# A helical minibinder against the ATP synthase epsilon subunit

The target is the epsilon subunit of an F0F1 ATP synthase from Clostridia, or possibly one domain of it.

Target sequence: MKPLKRRKRSGGEKSMPFEIGLYSPQKKLVKKVNMVVLPGVEGNLGILTGHVPLITAVKPGKIKVVGENFEEYYNIGFGLMEVLPGRTVVITDNFSEEKGQNGA

The site is a surface of β-strands and adjoining loops. The binder is a helical miniprotein of 63 residues, initially with no reliably modelled position on the target.

Starting binder: MEIEEVMDKADRALDQLEDPEDVEQFVKALAGILKVLFGEVLDEEEIEGLVEDLLERRRRRRQ

Structure prediction before any mutation:
């Protein structure tokens, strides 16, 4: 077994973070992240840097947010999402941090 | 972000929903979202009207 000694910069998802914004009537959150997984219309949808532009509904469920040194989960309600270069915006009727990922 | 742009995005998202209960919950969520984004320029009647207009447009597409 031979570990990689150096990351290869091939334009992959790992080398370019993007911004995720979660907005609700009560609060907002913006974080720099590497990946977001959220409940789209037909199931979980994974967003990485370089994902094509997209506008879609999101259904109630759990959103997974992965950054360089963290992995967090939020419960969200119905809403809409727009994916743009370098930025993803989720507007939802509610969201809350799922307890346990930081405390577990 | 402009009201028209948000309504266009919402219309496209709403059109992806098939379950009537999902549609109902989405439009309730949308009313709250519009209040956050545009509550300084829209009152509650105007927001309700925008949501109803989306529902009417969806109904016409599916009839």
């Amino acid at each position: 077994m031979k570990p990689l000694k150096r990351r290869k910069r091939s334009g992959g998802e790992k080398s370019m973070p993007f911004e995720i914004g979660l907005y609700s009537p009560q609060k907002k959150l913006v974080k720099k992240v590497n990946m977001v997984v959220l409940p789209g219309v037909e199931g979980n949808l994974g967003i990485l840097t370089g994902h094509v532009p997209l506008i879609t509904a999101v259904k109630p469920g759990k959103i997974k947010v992965v950054g360089e040194n963290f992995e967090e989960y939020y419960n969200i309600g119905f809403g809409l999402m727009e994916v743009l270069p370098g930025r993803t915006v989720v507007i939802t009727d509610n969201f809350s941090e799922e307890k346990g990922q930081n405390g577990a | 972000m402009e009201i028209e742009e948000v309504m266009d995005k919402a219309d496209r998202a709403l059109d992806q929903l098939e379950d009537p209960e999902d549609v109902e919950q989405f439009v309730k969520a949308l009313a709250g979202i519009l209040k956050v984004l545009f509550g300084e320029v829209l009152d509650e009647e105007e927001i309700e009207g925008l949501v109803e207009d989306l529902l009417e447009r969806r109904r016409r597409r599916r009839q």

All structures and binding effects here are computed rather than measured, and may be mistaken. Each round makes substitutions in the binder's parent sequence, the best design up to that point, and is judged against it.

## The binder's two helices

Round 1 tests K28→E in helix 2, and the predicted effect is inconsequential. The substitution reverses a charge, but neither version docks convincingly, so there are no contacts to compare. The parent stays.

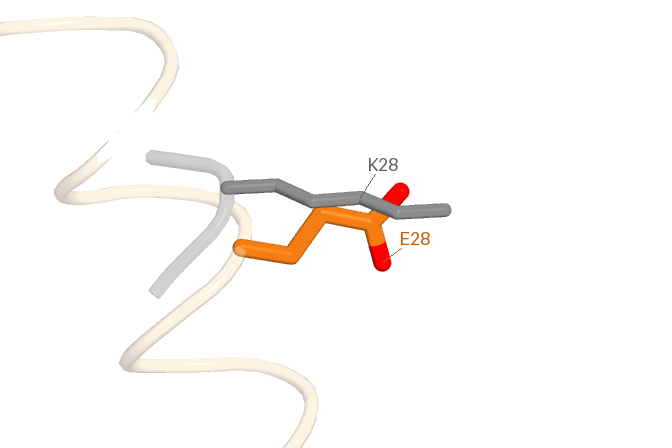
K28→E, with the old side chain gray and the new one orange; target residues would be blue, but none is close enough to draw. Each close-up shows one of several predicted models, with close polar atoms joined by dashes; the discussion ignores those that don't recur across predictions.

Round 2 combines A10→L in helix 1 with I33→E and L37→M in helix 2, which decreases predicted affinity. Placement remains uncertain. Putting a charge on a hydrophobic helix position such as 33 can be costly, but the three effects cannot be separated, and none of the substitutions is kept.

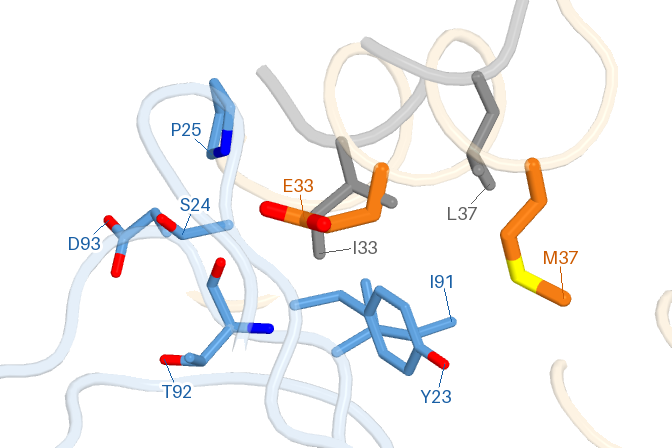
I33→E and L37→M beside target Y23, S24, P25, I91, T92 and D93.

In round 3, after F26→I in helix 2, modelled binding deteriorates. A broad, flat ring gives way to a smaller branched side chain. The lost surface may matter, though no dependable contacts are available to show it. F26 stays.

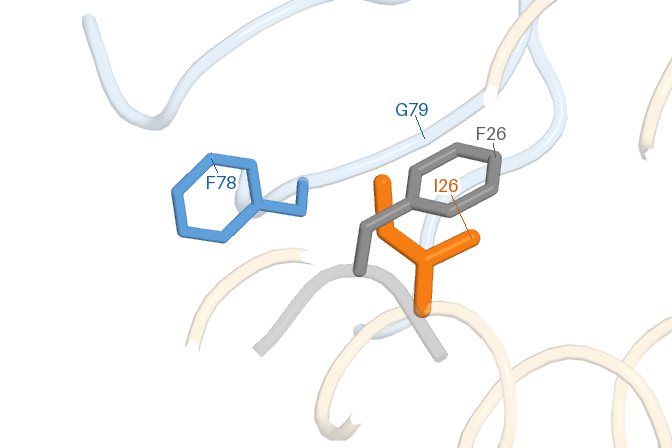
F26→I beside target F78 and G79.

Round 4 tries R12→Q in helix 1, with a neutral computed verdict. Removing this positive charge leaves the binder as poorly placed as before, and the parent is unchanged.

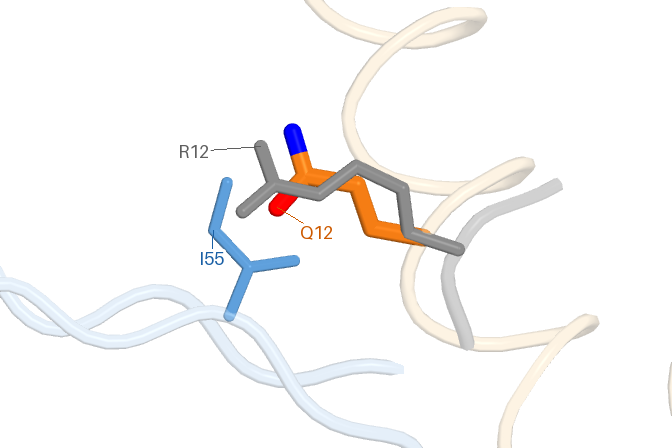
R12→Q beside target I55.

Round 5 pairs A13→K in helix 1 with Q25→F in helix 2, and expected affinity falls. Both add bulk, one as a charged chain and the other as a ring. With no settled docking, the cause is unclear, and both are dropped.

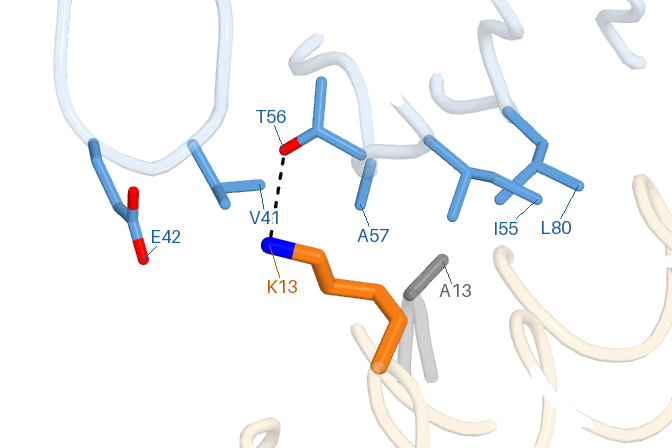
A13→K among target V41, E42, I55, T56, A57 and L80.

## The strand face and the P25 loop

In round 6, after Q25→R, V36→G and L37→F in helix 2, predicted binding improves. A well-defined complex appears for the first time. Binder F37 lies against target Y23, S24 and P25, binder R25 rests on target F78, and binder G36 just grazes target P25.

Aromatic rings pack well against tyrosine and proline, which makes F37 a plausible anchor, although this round cannot divide the credit. All three substitutions enter the parent sequence.

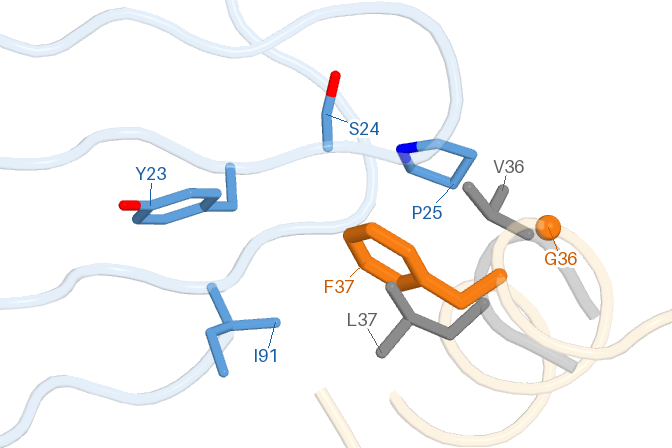
L37→F and V36→G beside target Y23, S24, P25 and I91, with the old binder overlaid on the new pose.

Round 7 combines A13→S, D22→E and F37→E, and the prediction is strongly detrimental. The binder loses its defined placement. In the parent, A13 sits against target T56 and A57, D22 lightly brushes target K59 and F78, and F37 covers the target's Y23–P25 stretch. Replacing that ring with a carboxylate is the most drastic chemical change, but the other two may contribute. The parent stays.

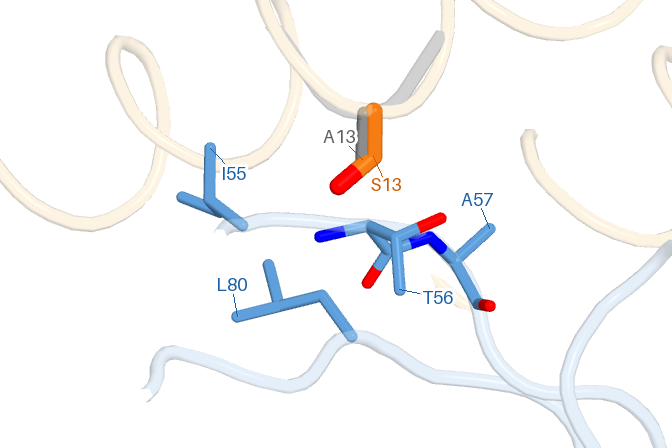
A13→S beside target I55, T56, A57 and L80, with the variant overlaid on the parent's pose.

Round 8 makes K9→R, F26→L and G36→V, which sharply decreases modelled affinity. Again no reliable complex forms. The parent's K9 lays its chain along target I55, L80 and E82 and forms a salt bridge with E82, while its F26 contacts target A57 and F78.

Arginine keeps the charge but changes its geometry, leucine gives up the ring, and valine restores bulk near target P25. Any of these could disturb the fit, and all are discarded.

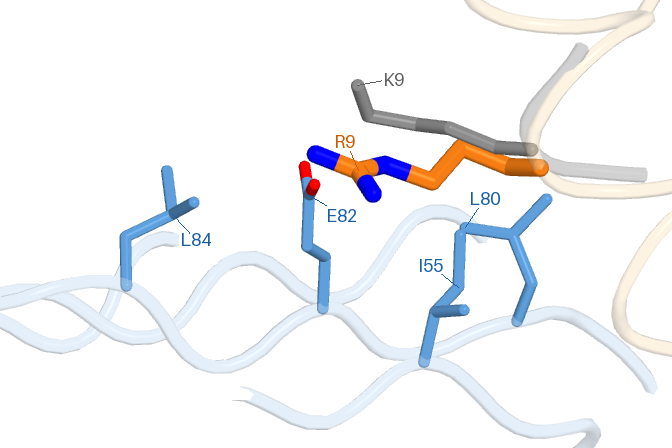
K9→R beside target I55, L80, E82 and L84, with the variant overlaid on the parent's pose.

## Hydrophobic patches at L80, I91 and F78

In round 9, after V6→F in helix 1, predicted binding improves greatly. Valine only skims target L80, whereas phenylalanine packs against both L80 and I91. The longer side chain seems to cover a hydrophobic patch that valine can hardly reach.

Elsewhere, binder D22 settles against target F78, and binder K9 loses its contact with target L80. As the only substitution, F6 earns the credit, and it joins the parent sequence.

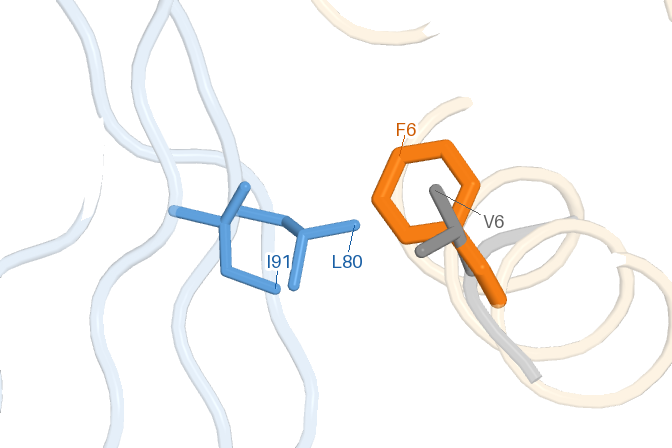
V6→F beside target L80 and I91.

Round 10 tests F37→M alone, and the computed verdict is heavily unfavorable. Methionine contacts target I91 instead of Y23, S24 and P25. It is still hydrophobic, so the loss suggests that this patch needs the shape and rigidity of a ring as well as a nonpolar surface. F37 stays.

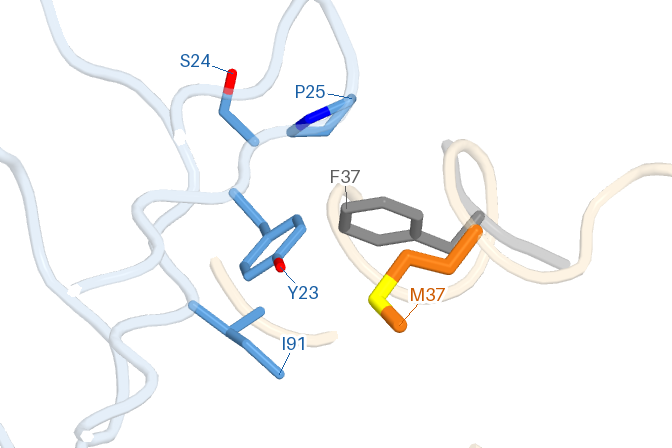
F37→M beside target Y23, S24, P25 and I91.

Round 11 pairs R25→L with V27→L in helix 2, which increases predicted affinity. Binder L25 packs against target F78, as arginine did, and position 27 has no consistent target contact in either form.

Leucine may be the better partner for that ring because it brings no charge to the contact, while L27 could help the helix itself. The contacts do not distinguish these explanations. Both are carried forward.

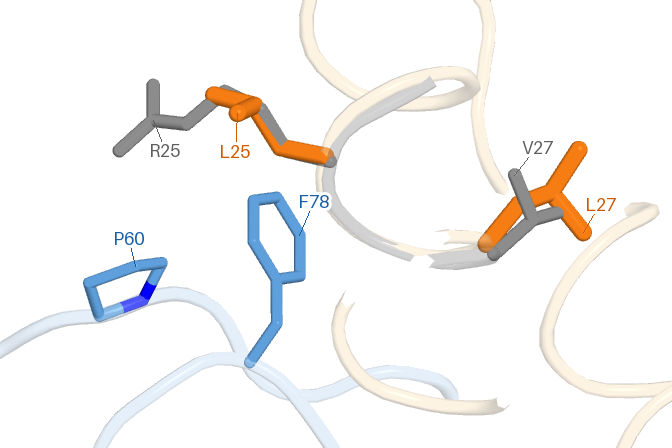
R25→L and V27→L near target P60 and F78.

In round 12, after F6→Y, K9→Y and F37→I, expected binding deteriorates severely. The model can no longer place the binder with confidence. The set adds a hydroxyl to the ring that covers target L80 and I91, removes the charge that pairs with target E82, and takes away the ring at the target's Y23–P25 stretch.

Only the last position has been tested alone, with methionine, so this says little about either tyrosine individually. The parent stays.

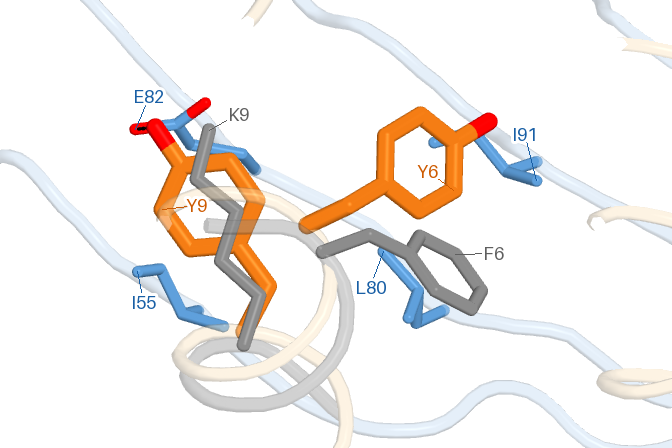
K9→Y and F6→Y beside target I55, L80, E82 and I91.

## The I55–A57 strand and the F78 loop

Round 13 combines A13→G with L17→A, in the binder's loop between the helices, and the prediction is strongly detrimental. G13 makes a backbone-to-backbone hydrogen bond with target A57, in place of alanine's packing on T56 and A57. L17 reaches target V41, A57 and F78, but A17 reaches only V41.

Binder M1 also loses target I91, and binder F6 loses target L80. The new hydrogen bond apparently cannot repay the lost packing, and both substitutions are dropped.

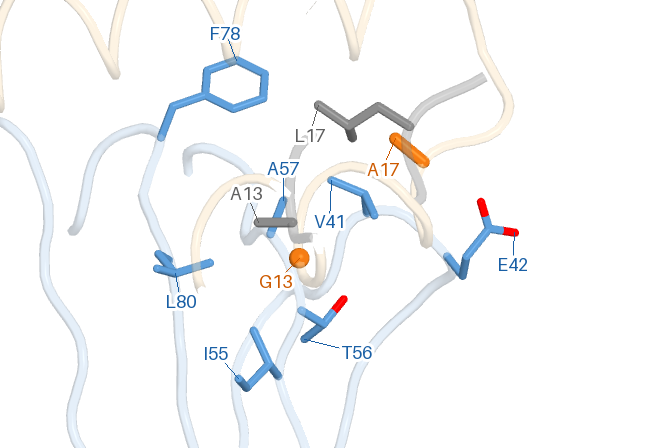
A13→G and L17→A among target V41, E42, I55, T56, A57, F78 and L80.

Round 14 makes F6→I and L17→Y, which greatly decreases computed affinity. No dependable docking remains. Isoleucine may be too short to span target L80 and I91, and tyrosine may be too large for the space leucine fills among target V41, A57 and F78. Neither is isolated, and neither is kept.

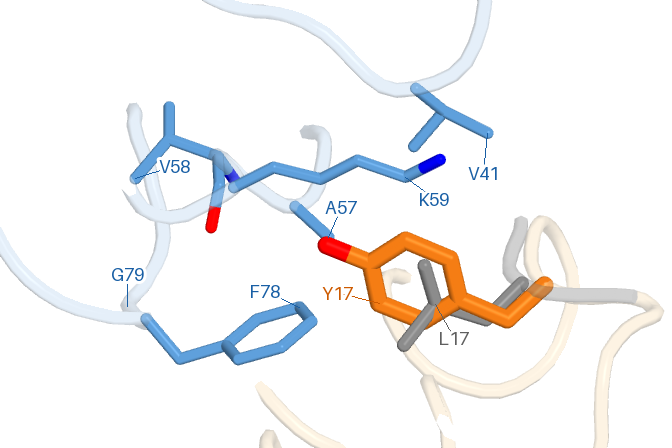
L17→Y among target V41, A57, V58, K59, F78 and G79, with the variant overlaid on the parent's pose.

In round 15, after R12→K, L25→G and F26→I, predicted binding deteriorates sharply. Binder K12 keeps arginine's contact with target I55, but G25 scarcely reaches target F78. Position 26 shifts from target F78 and G79 to V41 and F78.

Binder L17 and D22 both lose target F78, and binder A29 loses target D93. The damage centers on F78, pointing to positions 25 and 26, and agrees with the predicted cost of F26→I in round 3. The parent stays.

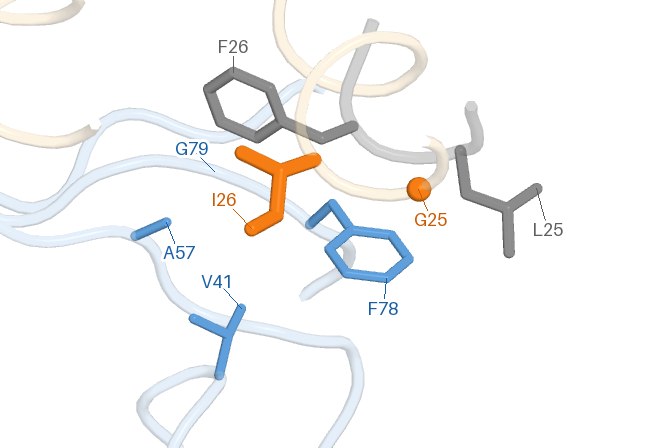
F26→I and L25→G beside target V41, A57, F78 and G79.

Round 16 pairs A10→I with R12→Y, and the predicted effect is inconsequential. Binder I10 packs against target L80, which alanine only brushes, and binder K9 regains L80 too. Binder Y12 takes over the contact with target I55.

Meanwhile, binder M1 and I33 lose target I91, and binder L17 loses target F78. Gains and losses seem to cancel, and the parent is retained.

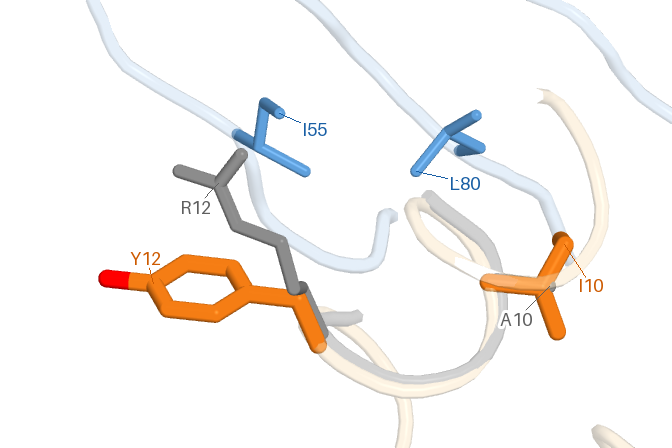
R12→Y and A10→I beside target I55 and L80.

## The assembled interface

The best design is the one from round 11, carrying V6→F, Q25→L, V27→L, V36→G and L37→F relative to the start. It is predicted to bind far better than the starting sequence, with a confidently modelled interface.

Final binder: MEIEEFMDKADRALDQLEDPEDVELFLKALAGILKGFFGEVLDEEEIEGLVEDLLERRRRRRQ

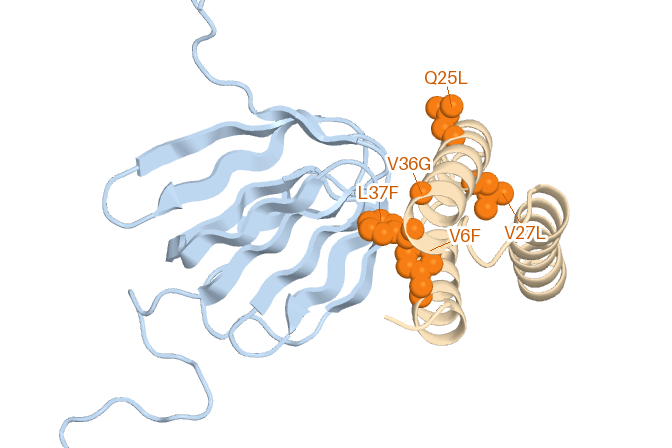
The whole final complex, with the target pale blue, the binder pale orange and the side chains that differ from the start as orange spheres.

## What this target wants

The predictions favor a largely hydrophobic binder face with three phenylalanines. F6 spans target L80 and I91, F37 covers target Y23, S24 and P25, and F26 lies against target F78 and G79. Each is supported by a single substitution, although the one for F26 comes from a binder with no reliable placement.

Target F78 is the hub, surrounded by binder L17, D22, L25, F26 and A29. The models favor leucine-sized side chains at binder positions 17 and 25, and alanine at 13 against target T56 and A57, though this evidence comes from combined substitutions. Binder I33 adds packing on target I91, T92 and D93, with M1 on target I91 and Q16 on target T56.

Two salt bridges complete the modelled interface: binder K9 with target E82, and binder D22 with target K59. Both seem worth preserving, but neither is tested alone. Binder positions 10 and 12 appear more tolerant of change.

The predictions argue against replacing the three rings with aliphatic side chains or trimming the residues around target F78. They also give little reason to add bulk for one new contact when packing is lost elsewhere.